# A nanobody interface on a DUF2203 domain-containing protein

A lone aspartate stood out among the otherwise nonpolar, neutral and basic residues of a largely helical site on the target, a DUF2203 domain-containing protein from Actinomycetes. All structures and binding outcomes described here were predicted, and none came from measurement.

Target sequence: MGLFTLPEARHELDRLRPVLAEIVALRADAAELSAALATGESTGLGGLPEFKAAQARLDDLMSTVQATGAELKGFAPLLVDFPSELDGVPVLLCWLEGDTGLDWYHRADLGFAGRRRLP

Starting nanobody: QVKLEESGGGSVQTGGSLRLTCAASGRTSSLALMGWFRQAPGKEREFVSGIGWKDGSTGYADSVKGRFTISRDNAKNTVDLQMNSLKPEDTAIYYCAALRYGFGVIIEESFDYWGQGTQVTVSS

Predicted structure:
């Protein structure tokens, strides 16, 4: 996978929105299921088979994100980075769960601590 | 698919040290946590130690705190367990395990991938 331009990354993020939304929903289901399993209590979501099914579906969805060339850097909250370049400098265009668009970046060598809003 | 292979097991006298290594291969970029479990003869398998794949955070069972150290090498896709001050009660088969998501409560059933196990024997 190569580098994204900003328009390419924004287009890909828009295409991934349903996938990202499903990840968030299944992450919540898996958390509830695992908590219930840990105590032996029941939940309306089911038990161990439903937990394993959620894990398998999450794996598939996360693989779909990674197949675009985007990098999953965080899972709760979701943090998705698109490798890019601004003015010859390697950067990651970053989307954090809850962001309305792709409006942030950080230099590849600085990590998330170097996060800045795109000009 | 993630495949896990353990190495470094063996026999040692009380007070000795061993270093276990778990090598991960396959789709390792999706891993959230790797760790070690152990099972002594006639006992249930128990958690020993774990390390966050991305953030390096560590956890230990009370019975091994201060004696065991878990570490990772992202370049080699390995996790090591340095076991110092070994006692006879540490005798067990040690299993490497991994999970892809650390959401909610982490239970043994959360771990999707398991190694074949490596024997550690600590003699008096």
């Amino acid at each position: 996978m190569g580098l994204f331009t900003l328009p390419e990354a924004r287009h890909e993020l828009d295409r991934l929105r349903p996938v990202l939304a499903e990840i968030v929903a299944l992450r919540a289901d898996a958390a509830e299921l695992s908590a219930a399993l840990a105590t032996g209590e029941s939940t309306g979501l089911g038990g161990l088979p439903e937990f394993k099914a959620a894990q398998a579906r999450l794996d598939d969805l996360m693989s779909t994100v990674q197949a675009t060339g985007a990098e999953l850097k965080g899972f709760a909250p979701l943090l998705v980075d698109f490798p890019s370049e601004l003015d010859g400098v390697p950067v990651l265009l970053c989307w954090l769960e809850g962001d309305t668009g792709l409006d942030w970046y950080h230099r590849a060598d600085l990590g998330f601590a170097g996060r800045r809003r795109l000009p | 698919q993630v495949k896990l292979e353990e190495s470094g097991g063996g026999s040692v006298q009380t007070g000795g040290s061993l270093r276990l290594t778990c090598a991960a291969s396959g789709r390792t970029s999706s891993l959230a946590l790797m760790g070690w479990f152990r099972q002594a003869p006639g006992k249930e398998r128990e958690f020993v130690s774990g390390i966050g794949w991305k953030d390096g955070s560590t956890g230990y069972a009370d019975s091994v705190k201060g004696r065991f150290t878990i570490s990772r090498d992202n370049a080699k896709n390995t996790v090591d367990l340095q076991m110092n001050s070994l006692k006879p009660e540490d005798t067990a088969i040690y299993y490497c395990a991994a999970l892809r998501y650390g959401f909610g409560v982490i239970i043994e059933e959360s771990f999707d991938y398991w190694g074949q196990g490596t024997q550690v024997t600590v003699s008096s």

Numbering runs sequentially along each chain, without an antibody scheme. Positions 100 to 112 below belong to the binder's third complementarity-determining region (CDR3), and lower numbers belong to the target unless stated otherwise.

In the starting design, that aspartate, Asp59, formed salt bridges with the binder's Arg27 and Arg100 and a hydrogen bond with its Tyr101. The rest of CDR3 lay across the neighbouring helices, with Phe103 also reaching Phe75 in a target loop. Each round was compared with the baseline, meaning the best design up to that point.

## The Asp59 patch and the adjoining helical face

Round 1 introduced Y101W/D112E, which was expected to enhance affinity. Trp101 kept the hydrogen bond to Asp59 and the contact with Met62, but gave up the tyrosine's packing against Gln55, Leu58 and Asp59. Position 112 traded a salt bridge with Lys52 for contact with Gln55, bringing its negative charge near Asp59, while Phe103 gained Ala30. These mixed changes did not readily explain the improvement. Both substitutions entered the baseline.

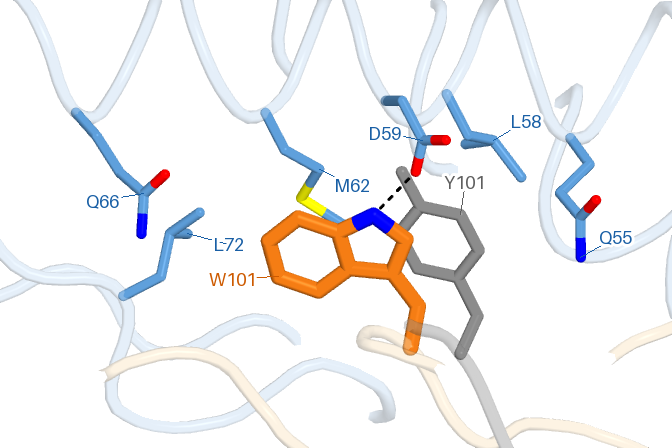
The Y101W substitution is shown with the old side chain in gray, the new one in orange, and target residues including Leu58, Asp59 and Met62 in blue. Each close-up shows one of several predicted models, with close polar atoms joined by dashes; the discussion ignores those that don't recur across predictions.

In round 2, V105A/E109W was expected to reduce affinity sharply. Val105 had rested against Ala35 and Ala38 and made a backbone hydrogen bond with Ser34, while Glu109 had touched Leu48 and made a backbone hydrogen bond with Lys52. The variant could not be placed reliably on the target. Lost packing at 105 or excess bulk at 109 may have been responsible, and neither change was kept.

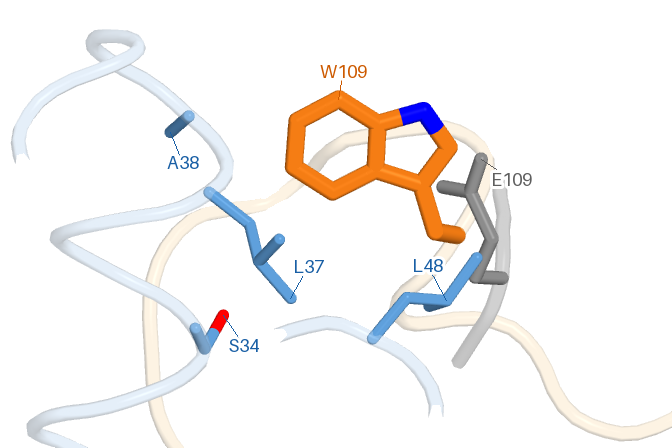
E109W is shown with target residues Ser34, Leu37, Ala38 and Leu48.

Reduced affinity was predicted for R100Y/S110E in round 3. Tyr100 lay against Asp59 and Met62 but, being neutral, could not replace the arginine's salt bridge. Glu110 retained the backbone hydrogen bond with Gln55, bonded to Ser34 and touched Phe51. Elsewhere, Val105 lost its hold on Ser34 and Ala35, and Phe103 lost Leu58. New contacts from Trp101 and the binder's Ser30 apparently did not compensate, so the baseline stood.

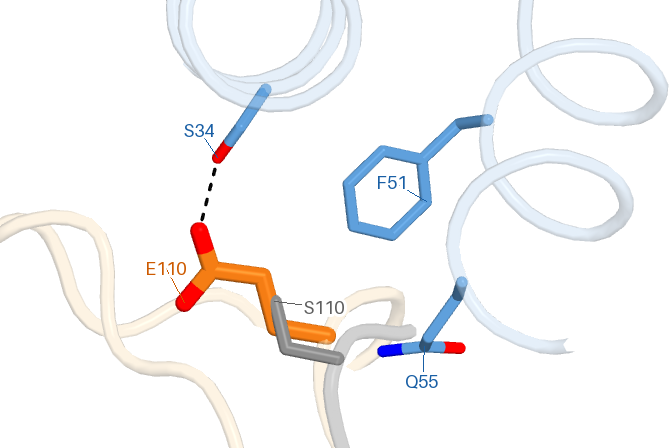
S110E appears beside target residues Ser34, Phe51 and Gln55.

Round 4 tested W101R/V105S, which was expected to reduce affinity and was set aside. Arg101 turned the hydrogen bond with Asp59 into a salt bridge and contacted Met62 and Phe75. Ser105 touched Ser34 but lacked the valine's backbone bond and its packing with Ala35 and Ala38, and both Ser110 and Glu112 lost their interactions with Gln55. An added charge pair thus seemed insufficient to offset the losses.

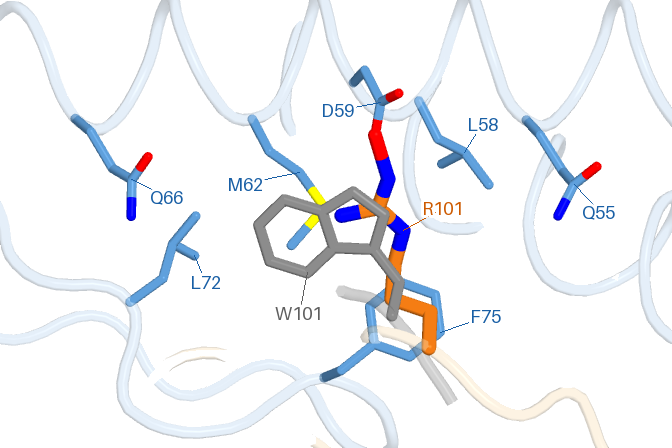
W101R is shown among target residues including Asp59, Met62 and Phe75.

## The Leu48 edge

The round 5 pair, V105Y/E109R, was expected to reduce affinity greatly. It put a large ring where valine had fitted against Ala35 and Ala38, and reversed the charge of the residue beside Leu48 and Lys52. No dependable binding geometry emerged, so crowding at 105 and repulsion from Lys52 remained only possible explanations. The baseline was unchanged.

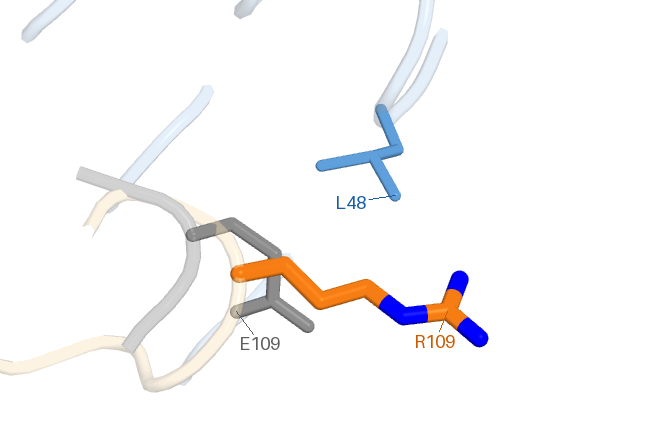
E109R is shown next to target residue Leu48.

For E109R/F111W in round 6, a large reduction in affinity was predicted. Phe111 had only grazed Lys52, whereas Glu109 had engaged both Leu48 and Lys52, and the new complex was too uncertain to interpret. The pair was dropped. Every replacement of Glu109 had fared badly, which suggested that the glutamate mattered, although none was tested alone.

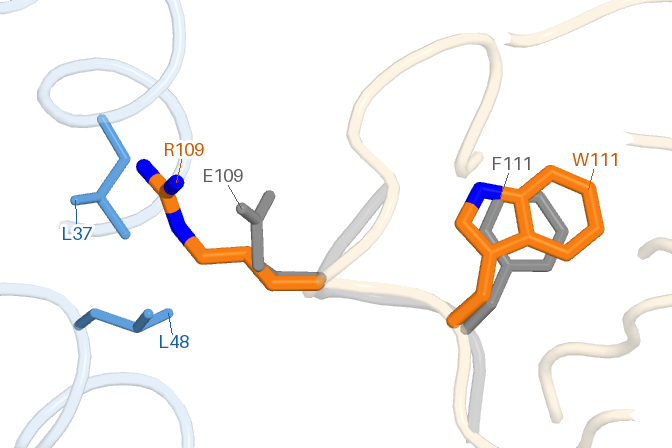
E109R/F111W is overlaid on the earlier design's pose, with target residues Leu37 and Leu48.

## The nonpolar surface around Phe51 and Phe75

Round 7 combined F103N/I107W, and affinity was expected to fall steeply. Phe103 had nestled among Ala30, Ala31, Leu58 and Phe75, and Ile107 had covered Ser34, Leu37 and Ala38. The variant had no trustworthy placement and was discarded. A small polar amide would plausibly suit the first surface poorly, and an indole might crowd the second, but the effects could not be separated.

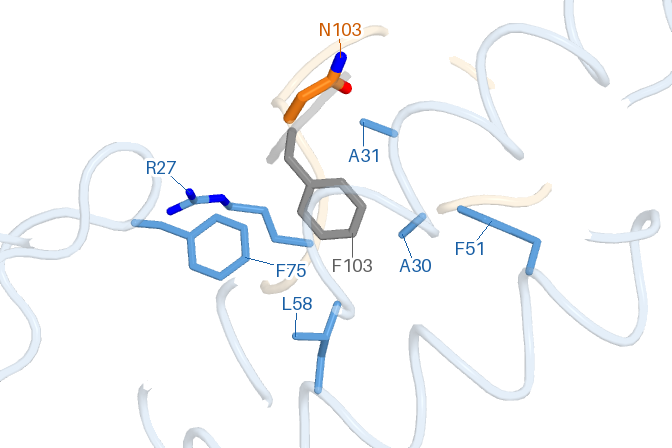
F103N is overlaid on the earlier design's pose, among target residues including Ala30, Leu58 and Phe75.

The single substitution G102F, in round 8, was expected to enhance affinity. Like the glycine before it, Phe102 made only glancing contact with Phe75. The differences lay nearby: Trp101 gained Leu72, and Phe103 and Ile107 both reached Phe51, although Val105 lost its backbone bond with Ser34. Replacing a flexible glycine may have settled the loop into a shape that packed better. Phe102 was carried forward.

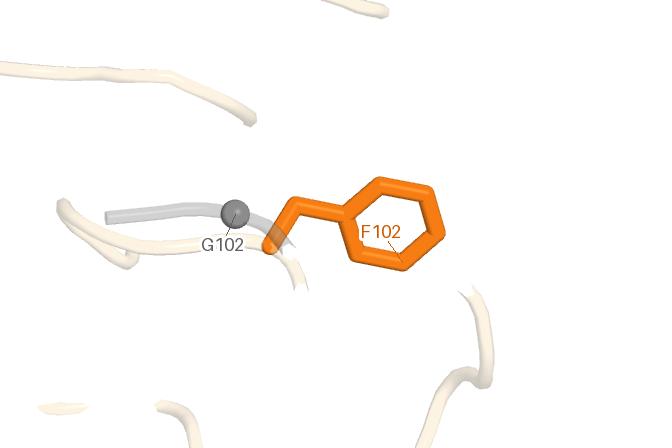
G102F is shown with no target residue near enough to be drawn.

In round 9, F102R/S110L was predicted to reduce affinity severely and was not retained. Phe102 had been peripheral, while Ser110 had touched Phe51 and formed a backbone hydrogen bond with Gln55. The variant's contacts could not be assigned with confidence. Leucine may have been too bulky for the serine's place, or arginine may have unsettled the loop.

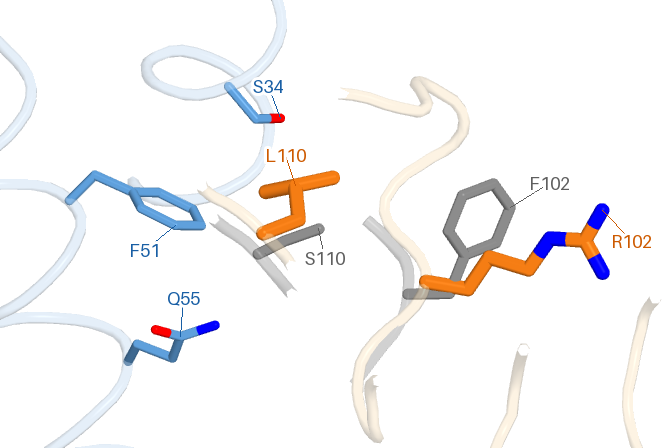
F102R/S110L is shown with target residues Ser34, Phe51 and Gln55.

## The aromatic stretch of CDR3 and its flanks

Enhanced affinity was expected from R100K/W101Y in round 10. Lys100 preserved the salt bridge with Asp59. The restored Tyr101 kept the hydrogen bond to Asp59 and the contacts with Met62 and Phe75, and exchanged Leu72 for packing against Leu58 and Asp59. The smaller ring may have fitted this version of the loop better, though the lysine could equally have contributed. Both joined the baseline.

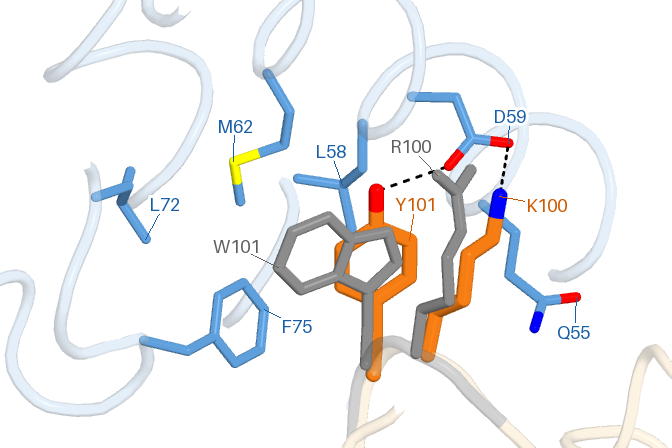
R100K/W101Y appears with target residues including Leu58, Asp59, Met62 and Phe75.

Round 11 brought F103L/E112Y, which was expected to reduce affinity substantially. Leu103 still met Ala30, Ala31, Phe51 and Phe75 but no longer reached Arg27 or Leu58. Tyr112 removed the like charge near Asp59, lay against Gln55 and bonded to its backbone. However, Tyr101 lost its hydrogen bond to Asp59, and Ser110 disengaged from Phe51 and Gln55. These losses apparently outweighed any electrostatic relief, and the baseline held.

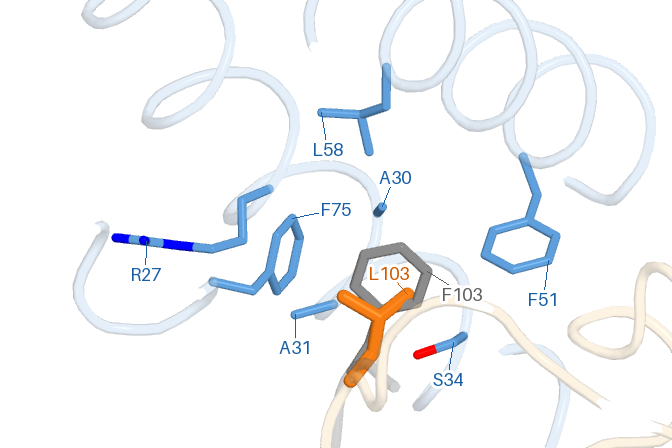
F103L is shown among target residues including Arg27, Phe51, Leu58 and Phe75.

With F102H in round 12, predicted affinity was reduced. Histidine, like phenylalanine, merely brushed Phe75, so the contacts offered no explanation. Phe102 stayed, having been favored over both glycine and histidine in single substitutions.

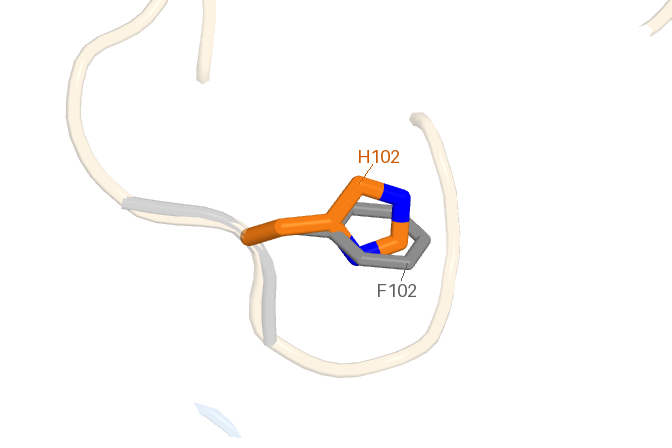
F102H is shown without target residues, none being close enough to draw.

F103M, tested alone in round 13, was expected to reduce affinity greatly. Methionine kept Ala30 and Phe75 but lost Arg27, Ala31, Phe51 and Leu58. Hydrophobicity alone therefore appeared inadequate here, probably because a broad, rigid ring could span surfaces that a thin, flexible chain could not. Phe103 was retained.

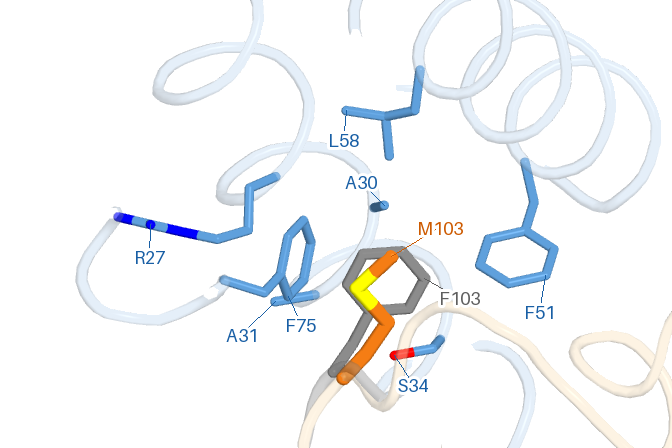
F103M appears with target residues including Arg27, Ala30, Ala31, Phe51, Leu58 and Phe75.

## Along the helix from Phe51 to Met62

In round 14, S110P was predicted to cause a large reduction in affinity. Serine had contacted Phe51 and shared a backbone hydrogen bond with Gln55, whereas the proline variant yielded no credible complex and was rejected. Proline lacks an amide hydrogen and restricts the backbone, and either property could have disrupted this part of the loop.

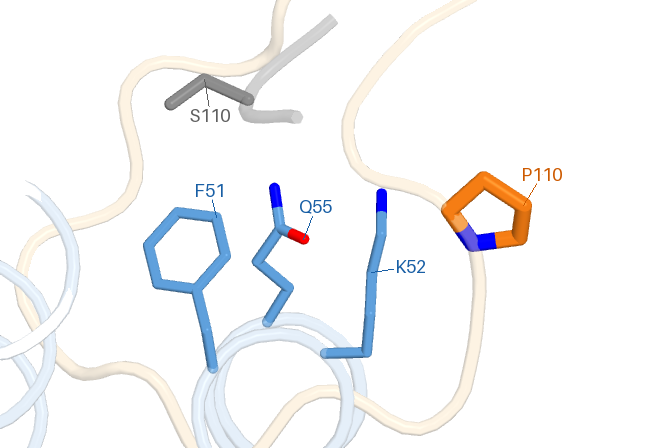
S110P is overlaid on the earlier design's pose, beside target residues Phe51, Lys52 and Gln55.

Round 15 paired Y101I/I107L and was expected to reduce affinity. Ile101 maintained nonpolar contact with Leu58, Met62 and Phe75 but neither touched nor bonded to Asp59. Leu107 covered the same residues as isoleucine had, and Glu112 gained packing and a hydrogen bond with Gln55. The loss at Asp59 was a plausible cause, though an effect at 107 could not be excluded. Neither substitution was adopted.

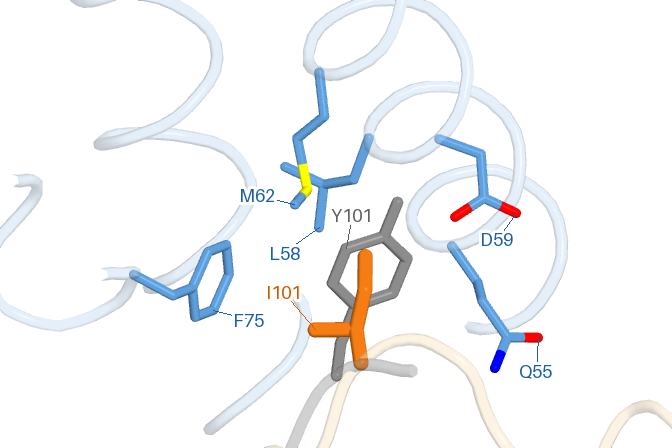
Y101I is shown with target residues Gln55, Leu58, Asp59, Met62 and Phe75.

Y101N by itself, in round 16, lowered the expected affinity. The shorter asparagine touched Met62 and Phe75 but lost Leu58 and all interaction with Asp59, while Glu112 gained contact with Gln55. Tyrosine remained in the baseline, and its advantage probably lay in a ring that packed along the helix while delivering a hydroxyl to the aspartate.

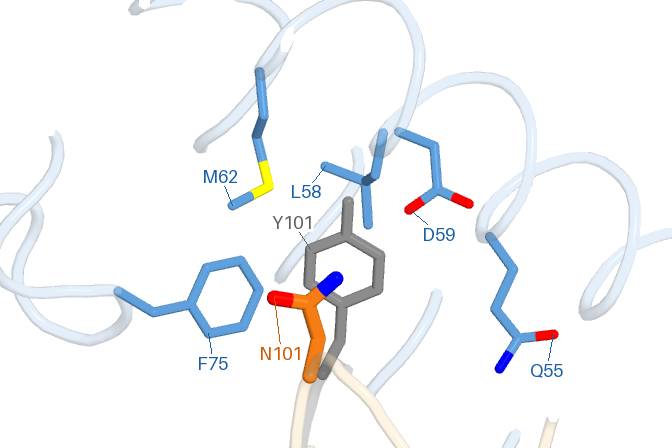
Y101N appears alongside target residues Gln55, Leu58, Asp59, Met62 and Phe75.

For F103W/S110Y in round 17, affinity was expected to drop sharply. Both substitutions enlarged residues that had contacted Phe51, one within the nonpolar pocket and the other beside Gln55. Overcrowding was a reasonable inference, but the modelled complex was too uncertain to confirm it. The baseline was kept.

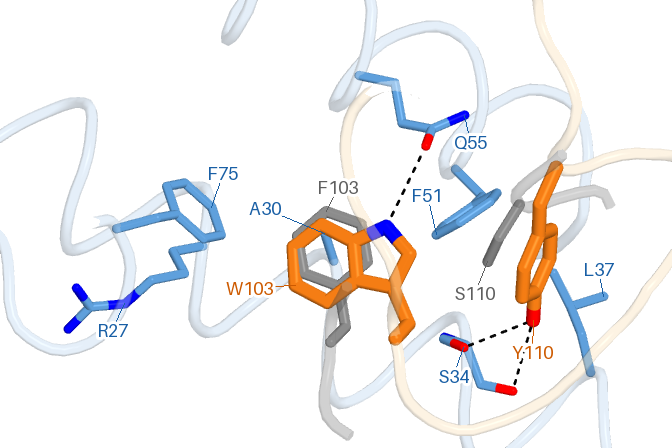
F103W/S110Y is shown with target residues including Ala30, Ser34, Phe51, Gln55 and Phe75.

## The interface as a whole

The best design was the baseline established in round 10, with a confidently modelled interface and a predicted affinity far above that of the start. Because position 101 had returned to tyrosine, its net substitutions were R100K/G102F/D112E.

Final nanobody: QVKLEESGGGSVQTGGSLRLTCAASGRTSSLALMGWFRQAPGKEREFVSGIGWKDGSTGYADSVKGRFTISRDNAKNTVDLQMNSLKPEDTAIYYCAALKYFFGVIIEESFEYWGQGTQVTVSS

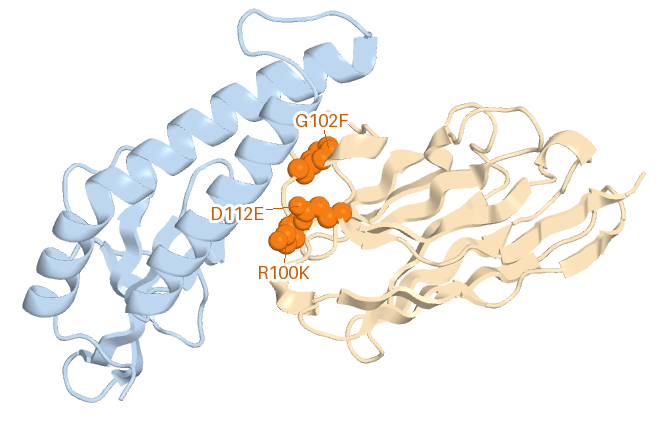
The whole final complex is shown with the target in pale blue, the binder in pale orange and the side chains that differ from the start as orange spheres.

The predictions favored a binder that met the target's Asp59 with a positive side chain at position 100 and an aromatic hydrogen-bond donor at 101, here lysine and tyrosine. They favored phenylalanine at 103 to span the pocket formed by Arg27, Ala30, Ala31, Phe51, Leu58 and Phe75, and also at 102, where the benefit seemed indirect. Serine was preferred at 110, beside Phe51 and Gln55. Support for aliphatic side chains at 105 and 107 and for glutamate at 109 and 112 was less direct, since these positions changed only in pairs, and Glu112 still sat near a like charge.

The clearest changes to avoid, on the computed evidence, were methionine at 103, proline at 110, asparagine at 101 and histidine at 102. Paired substitutions also argued against other replacements of Phe103, larger side chains at 110, loss of the positive charge at 100, and a bulky or positive residue at 109.